# Editing a nanobody against acyl carrier protein

A serine at the start of a helix marks this site on bacterial acyl carrier protein, where it normally bears the arm that holds growing fatty acids. Around it, acidic side chains mix with exposed hydrophobic ones.

Target sequence: MSDVAERVKKIVVEHLGVEPEKVVEGANFIEDLGADSLDTVELVMAFEEEFGVEIPDDAAETIVTVGDAVKFLSKSA

Starting nanobody: QLQLVESGGGLVQAGGSMRLSCAASRNIDKMVMGWHRQAPGKQRELVAKILRSISDYADSVKGRFTISRDNTKNTVYLQMNSLKVEDTAVYYCAARELGADDPYWGQGTQVTVSS

Co-folded model of the target and the binder:
């Protein structure tokens, strides 16, 4: 699962412009990494592109932390 | 290259309404579209932005302005209601590709709200 986690981390760093060291499993996109609501939509769209999946809006609402994204994408990839 | 052309600006009385349009030269489905404004002597500020069906607004315009888009016309709108004199500014359309730092900008349209 390090491959999924590594790919998620790269996307988060690229889109939010945060230090890689801050992108840990428990990090909250909004509270910890400085994202706003549209930033989270942008991240979800980047995840869809990278992993070749669709993430419905109701599933996207459950993706609050980096770990949430890794867990969801690990099941879908 | 993306071209953005704003229209719909002009003079309006306080309390009135106005709709701005921004026509894009190509598909904007996967772009963050937005409206910014610059009042005399002030820095340009974000007014509203939209990605897919999710929109966000500056506190000063919440409840009065609505950003929307028409998928078939590559066009973004800003409906401005209950206009105030302080809404007077040049309004710029912006489009940013996902992950990019720099947006494309339109030339702007003047909105003047008179008391």
């Amino acid at each position: 699962m390090s491959d999924v986690a590594e790919r998620v981390k790269k996307i988060v760093v690229e889109h939010l412009g945060v230090e890689p060291e801050k992108v840990v499993e428990g990090a909250n996109f909004i509270e910890d990494l400085g994202a706003d609501s549209l930033d989270t939509v942008e991240l979800v769209m980047a995840f869809e592109e990278e992993f070749g999946v669709e993430i419905p809006d109701d599933a996207a609402e459950t993706i609050v932390t980096v770990g949430d994204a890794v867990k969801f994408l690990s099941k879908s990839a | 290259q993306l071209q953005l052309v704003e229209s719909g600006g002009g003079l309006v009385q306080a309390g009135g309404s106005m709709r701005l349009s921004c026509a894009a030269s190509r598909n904007i489905d996967k772009m963050v579209m937005g409206w910014h404004r610059q009042a005399p002597g002030k820095q340009r500020e974000l007014v509203a932005k939209i990605l897919r069906s999710i929109s966000d607004y500056a506190d000063s315009v919440k409840g009065r302005f609505t950003i929307s888009r028409d998928n078939t016309k590559n066009t973004v709108y800003l409906q401005m209601n209950s206009l105030k004199v302080e809404d007077t500014a040049v309004y710029y359309c912006a489009a940013r590709e996902l992950g990019a730092d720099d947006p494309y900008w339109g030339q702007g349209t003047q909105v003047t709200v008179s008391s």

All structures and binding changes here are computed predictions, not experimental observations. Residues are numbered sequentially along each chain. Every edit is in the nanobody, and each mutant is compared with the baseline, the best design so far.

## Ala55, Lys96 and Asn99

What happens with alanine in place of Ser55, lysine in place of Arg96 and asparagine in place of Gly99?

The mutant is expected to hurt binding. In the baseline's CDR3 loop, Arg96 forms a salt bridge with target Glu42, and the Gly99 backbone hydrogen-bonds to the same glutamate. Ser55, in CDR2, only grazes target Leu38. The mutant has no reliable modelled position, so a weakened hold on Glu42 is only an inference.

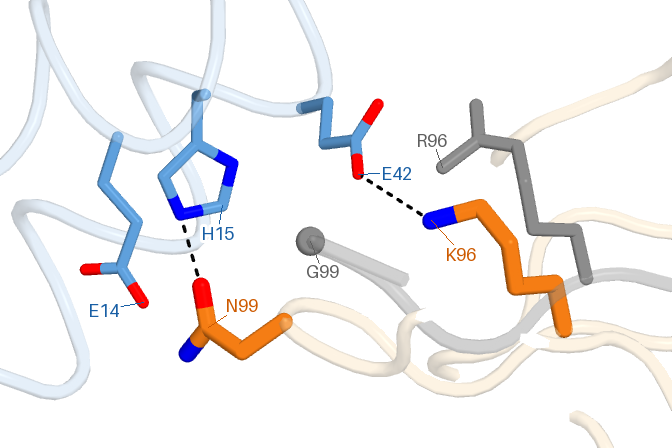
Asparagine in place of Gly99 and lysine in place of Arg96, with old side chains gray, new ones orange and target Glu14, His15 and Glu42 blue. In every panel, a dashed line is a polar contact in that particular model; the text goes by what most predictions agree on, which may be fewer bonds.

## Thr52, Gly53 and Phe96

How does the nanobody fare with threonine in place of Arg52, glycine in place of Ser53 and phenylalanine in place of Arg96?

These edits are predicted to destabilize the complex greatly. Arg52, in CDR2, lies against target Met45 and pairs with Glu48, while its neighbour Ser53 has no lasting contact. The mutant cannot be placed confidently, but removing both arginines probably costs their salt bridges.

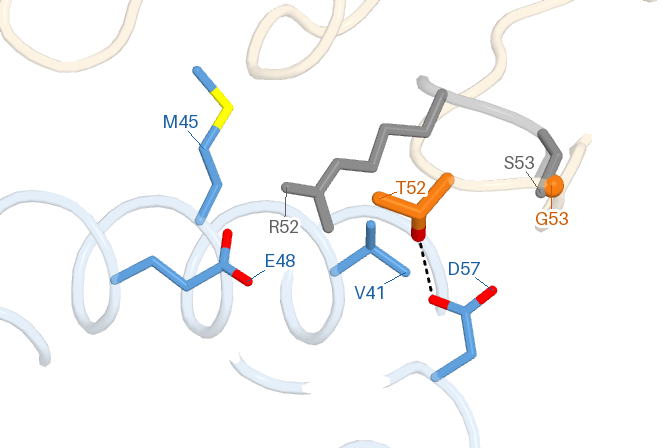
Threonine in place of Arg52 and glycine in place of Ser53, with target Val41, Met45, Glu48 and Asp57.

## Ala31, Ile51 and Thr55

What about alanine in place of Met31, isoleucine in place of Leu51 and threonine in place of Ser55?

Together they are expected to hurt badly. Met31, in CDR1, and Ser55 make little contact, but Leu51, in CDR2, nestles among target Leu38, Val41, Glu42 and Met45. Isoleucine branches closer to the backbone and may fit there poorly, though no dependable structure or separate edit confirms this.

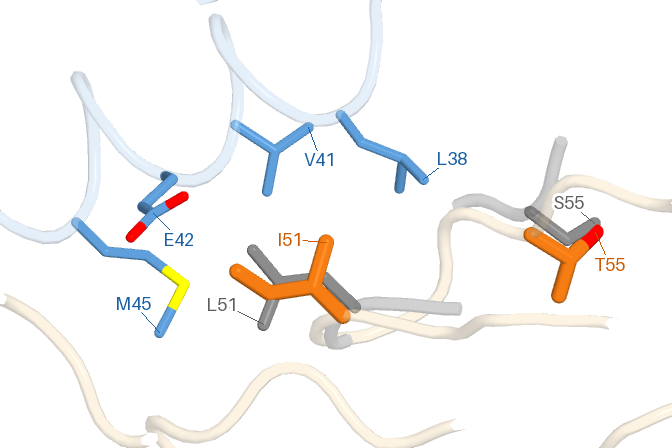
Isoleucine in place of Leu51 and threonine in place of Ser55, with target Leu38, Val41, Glu42 and Met45.

## Ile51, Ser96 and Thr99

What follows from isoleucine in place of Leu51, serine in place of Arg96 and threonine in place of Gly99?

Strong destabilization is predicted. The new contacts are uncertain, but serine has neither the reach nor the charge to bridge to target Glu42. Altered packing at position 51 and a less flexible backbone at 99 could add to the cost.

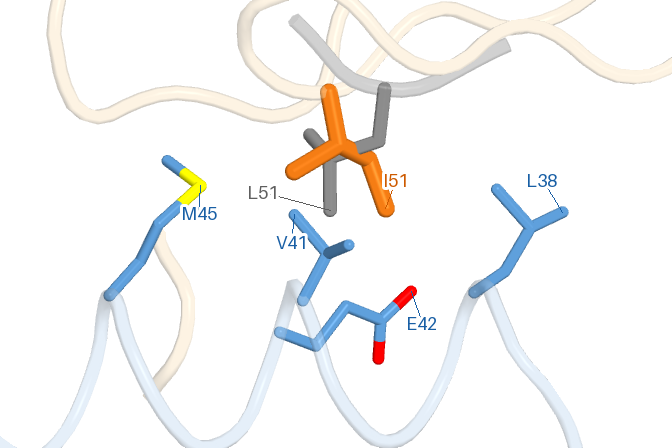
Isoleucine in place of Leu51, with target Leu38, Val41, Glu42 and Met45.

## Tyr49, Asn96 and His98

Does binding change with tyrosine in place of Lys49, asparagine in place of Arg96 and histidine in place of Leu98?

This set is expected to hurt severely. Lys49, in CDR2, pairs with target Asp36 and rests on Leu38, while Leu98, in CDR3, covers target Glu42 and Met45. No convincing arrangement emerges for the mutant, plausibly because it gives up positive charges facing an acidic surface.

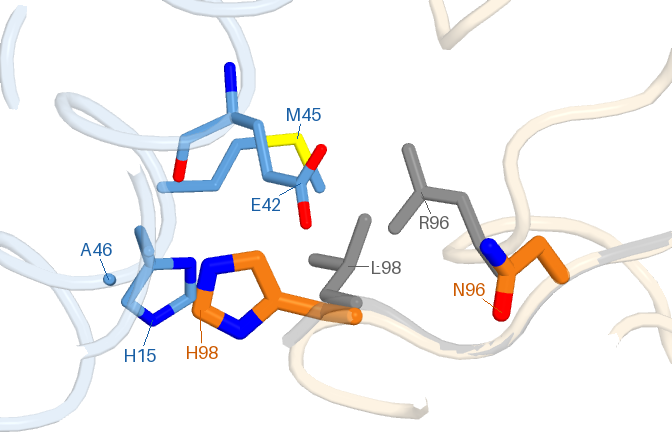
Histidine in place of Leu98 and asparagine in place of Arg96, overlaid on the baseline pose with target His15, Glu42, Met45 and Ala46.

## Arg53, Val54 and Phe98

What is the effect of arginine in place of Ser53, valine in place of Ile54 and phenylalanine in place of Leu98?

Predicted binding is about unchanged, and the baseline stays. Arg53 gains a salt bridge to target Asp57. Val54 keeps the isoleucine's contacts with target Leu38 and Val41 and adds Ser37, and Phe98 extends its packing to target His15 and Ala46. However, Gly99 loses its hydrogen bond to target Glu42, so gains and losses may cancel.

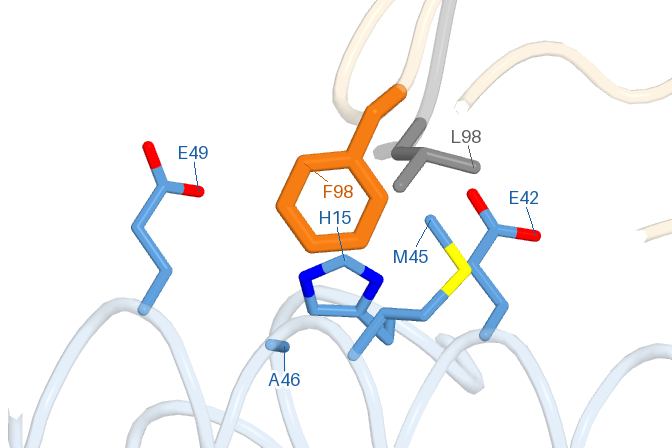
Phenylalanine in place of Leu98, with target His15, Glu42, Met45, Ala46 and Glu49.

## Glu49, Leu50 and Tyr52

How do glutamate in place of Lys49, leucine in place of Ile50 and tyrosine in place of Arg52 affect the complex?

They are predicted to destabilize it sharply. Ile50 only brushes target Leu38, so the charge changes are the likelier cause, although the mutant's position is unresolved. Glutamate would repel target Asp36, and tyrosine cannot replace the salt bridge to target Glu48.

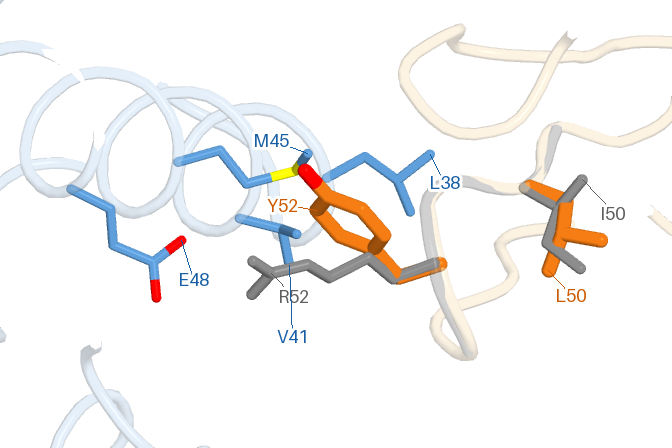
Tyrosine in place of Arg52 and leucine in place of Ile50, overlaid on the baseline pose with target Leu38, Val41, Met45 and Glu48.

## Met52 and Asn99

What comes of methionine in place of Arg52 and asparagine in place of Gly99?

The pair is expected to hurt a great deal. Methionine might still lie against target Met45 but offers Glu48 no charge, and asparagine may distort the backbone that bonds to target Glu42. Without a trustworthy structure, both explanations are tentative.

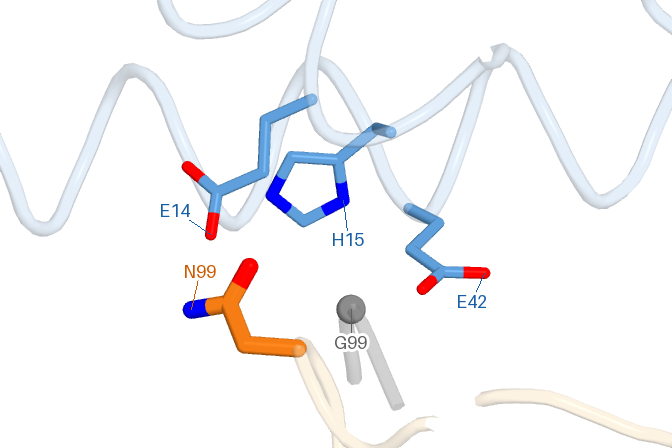
Asparagine in place of Gly99, overlaid on the baseline pose with target Glu14, His15 and Glu42.

## Arg98 and Thr99

What if CDR3 carries arginine in place of Leu98 and threonine in place of Gly99?

This mutant is predicted to destabilize the complex. Its contacts cannot be assigned, but the edits alter both the leucine lying on target Met45 and the glycine bonded to target Glu42. Extra positive charge does not seem sufficient in itself, even against an acidic target.

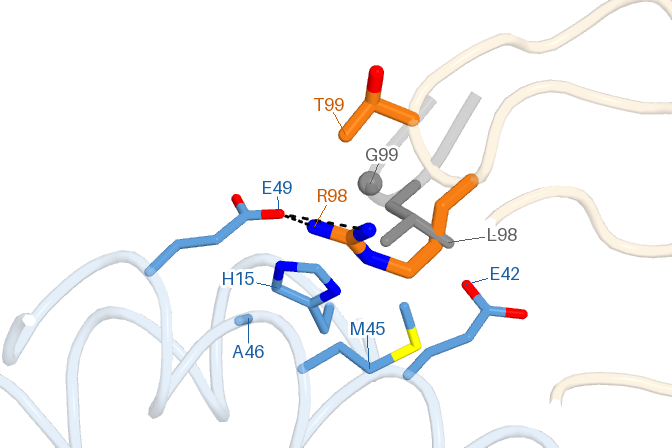
Arginine in place of Leu98 and threonine in place of Gly99, with target His15, Glu42, Met45, Ala46 and Glu49.

## Arg32, Thr53 and Val55

What happens with arginine in place of Val32, threonine in place of Ser53 and valine in place of Ser55?

The mutant is expected to help greatly, and all three edits enter the baseline. Val32, in CDR1, scarcely reaches target Leu38 and Glu42, whereas arginine lies along Leu38 and forms salt bridges with Asp39 and Glu42. The nanobody's Ile54 also picks up target Ser37. Thr53 still has no lasting contact and Val55 only skims target Leu38, so the long, positive Arg32 is the likeliest contributor, though it is not tested alone.

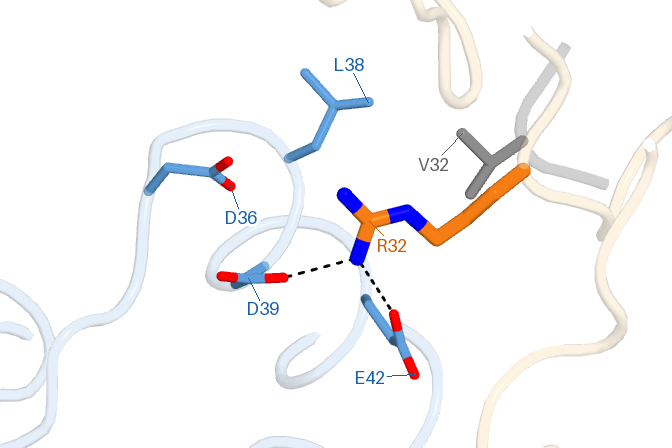
Arginine in place of Val32, with target Asp36, Leu38, Asp39 and Glu42.

## Lys52 and Leu54

How does this baseline respond to lysine in place of Arg52 and leucine in place of Ile54?

A large destabilization is predicted. Lys52 keeps the arginine's contact with target Met45 and adds Val41, while Leu54 meets target Ser37, Leu38 and Val41 as isoleucine does. These contacts do not explain the loss.

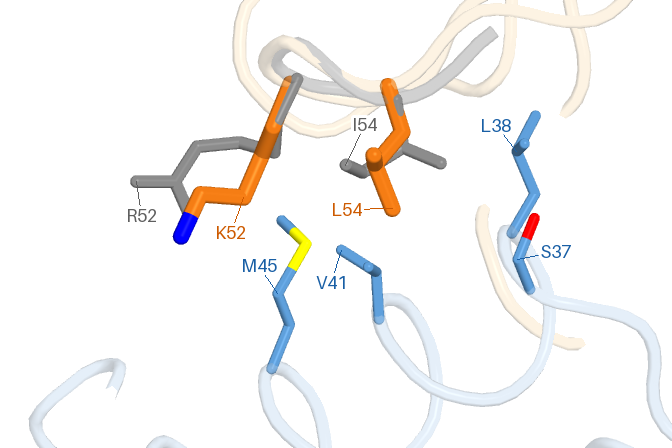
Leucine in place of Ile54 and lysine in place of Arg52, with target Ser37, Leu38, Val41 and Met45.

## Val54, Thr98 and Tyr99

What about valine in place of Ile54, threonine in place of Leu98 and tyrosine in place of Gly99?

The combination is expected to hurt badly. Val54 keeps the same partners, but the smaller, polar Thr98 loses target Met45. Tyr99 leans on target His15, Ala46 and Glu49 while giving up the glycine's backbone hydrogen bonds, which in this baseline reach His15 as well as Glu42. The ring's packing apparently cannot repay these losses.

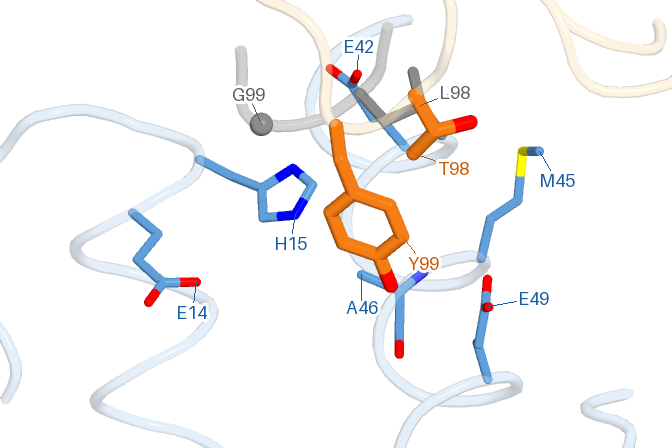
Tyrosine in place of Gly99 and threonine in place of Leu98, with target His15, Glu42, Met45, Ala46 and Glu49.

## Val54 and Ser55

What follows from valine in place of Ile54 and serine in place of Val55?

The pair is predicted to stabilize the complex and is carried forward, returning position 55 to its starting residue. Val54 still sits against target Ser37, Leu38 and Val41, and Ser55, like the valine, hardly meets Leu38. Nearby, Arg52 gains packing against target Val41. A smaller residue at 54 may let CDR2 settle more closely, but either edit could be responsible.

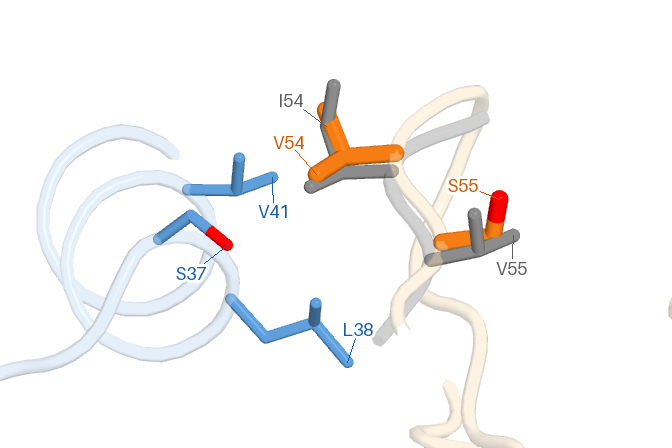
Valine in place of Ile54 and serine in place of Val55, with target Ser37, Leu38 and Val41.

## His32 and Leu56

What is the effect of histidine in place of Arg32 and leucine in place of Asp56?

These edits are expected to hurt severely. Arg32 now bridges to target Asp36, Asp39 and Glu42, whereas Asp56, in CDR2, merely grazes target Leu38. The mutant has no well-defined placement, but histidine, shorter and mostly neutral, is unlikely to hold that acidic cluster.

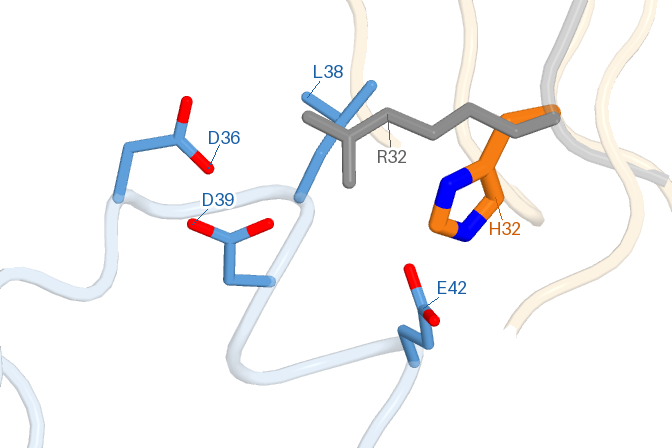
Histidine in place of Arg32, overlaid on the baseline pose with target Asp36, Leu38, Asp39 and Glu42.

## Leu30 and Arg99

Does binding change with leucine in place of Lys30 and arginine in place of Gly99?

The mutant is predicted to destabilize the complex greatly. Position 30, in CDR1, touches target Met45 either way. Arg99 gains salt bridges to target Glu14 and Glu50 but lacks the backbone bonds to His15 and Glu42, and Arg32 loses target Asp36. The new peripheral pairs may be worth less than the central ones they cost.

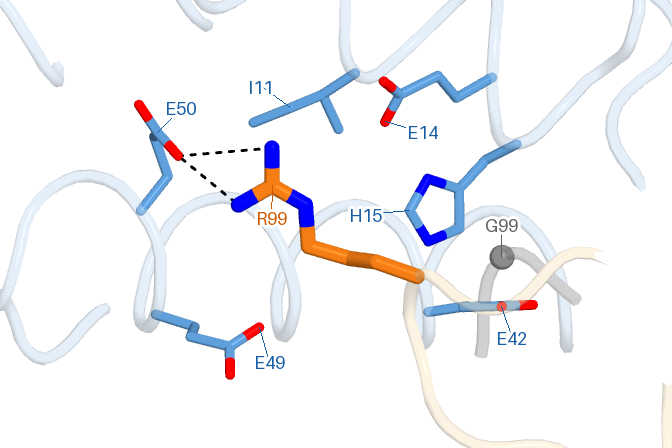
Arginine in place of Gly99, with target Glu14, His15, Glu42 and Glu50.

## Phe52, Ile55 and Val98

How does the nanobody fare with phenylalanine in place of Arg52, isoleucine in place of Ser55 and valine in place of Leu98?

This set is expected to hurt a great deal. The bound arrangement is uncertain, but phenylalanine cannot keep the arginine's salt bridge to target Glu48, and valine may fall short of target Met45. Isoleucine adds bulk where serine makes little contact.

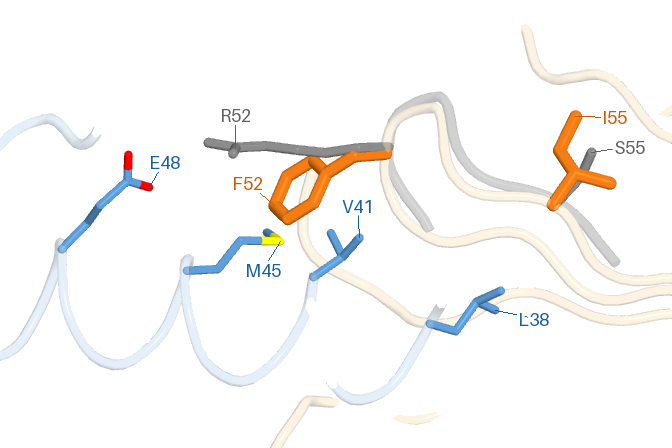
Phenylalanine in place of Arg52 and isoleucine in place of Ser55, overlaid on the baseline pose with target Leu38, Val41, Met45 and Glu48.

## Glu29, Tyr30 and Phe98

What comes of glutamate in place of Asp29, tyrosine in place of Lys30 and phenylalanine in place of Leu98?

They are predicted to destabilize the complex strongly. Position 29 has no stable contact either way, Tyr30 nearly loses target Met45, and Phe98 trades target Glu42 for Ala46. Gly99's backbone bonds disappear, as does Arg32's bridge to target Asp36. Both mutants containing Phe98 lose the bond from Gly99 to target Glu42, which suggests that the ring shifts the loop.

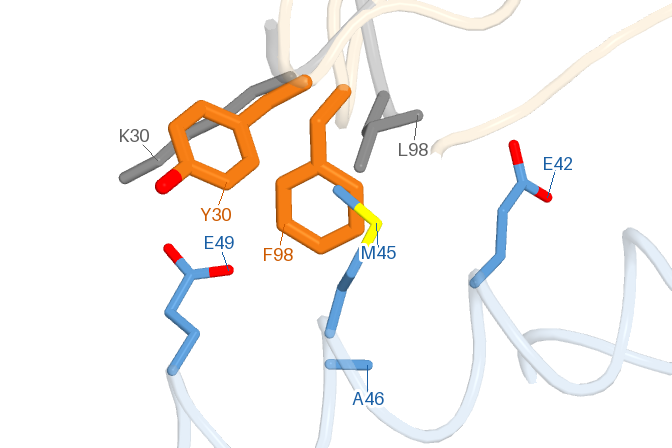
Phenylalanine in place of Leu98 and tyrosine in place of Lys30, with the baseline overlaid on the new pose beside target Glu42, Met45, Ala46 and Glu49.

## What this target wants from a binder

The best design is the mutant with Val54 and Ser55. Relative to the start, it carries arginine in place of Val32, threonine in place of Ser53 and valine in place of Ile54. It is predicted to bind far better, with moderate confidence in the modelled interface.

Final nanobody: QLQLVESGGGLVQAGGSMRLSCAASRNIDKMRMGWHRQAPGKQRELVAKILRTVSDYADSVKGRFTISRDNTKNTVYLQMNSLKVEDTAVYYCAARELGADDPYWGQGTQVTVSS

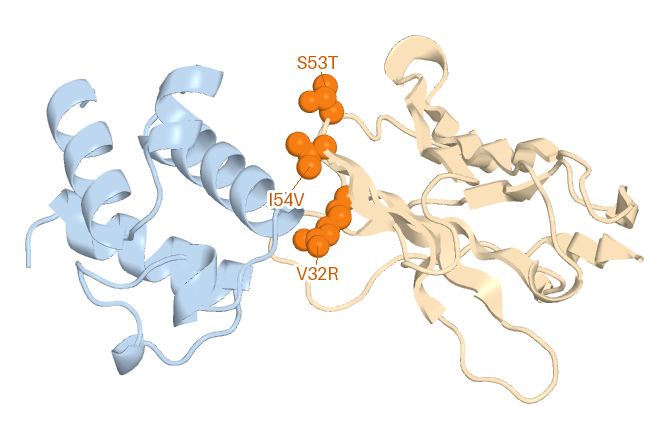
The whole final complex, with the target pale blue, the nanobody pale orange and side chains that differ from the start as orange spheres.

The predictions favor long, positive side chains aimed at particular target acids: Arg32 at Asp36, Asp39 and Glu42, Lys49 at Asp36, Arg96 at Glu42, and Arg52 at Glu48. Between these charges, they favor aliphatic packing. The nanobody's Leu51, Val54 and Leu98 together cover target Leu38, Val41 and Met45, with Lys30 also resting on Met45. At position 99 they favor glycine, whose backbone bonds to target His15 and Glu42.

They disfavor mutants that remove or reverse those salt-bridging charges, reshape Leu51, shorten Leu98 or give position 99 a side chain. Because the edits come in groups, each preference is an inference. Overall, the predictions favor adding contacts only where the existing network around target Glu42 survives.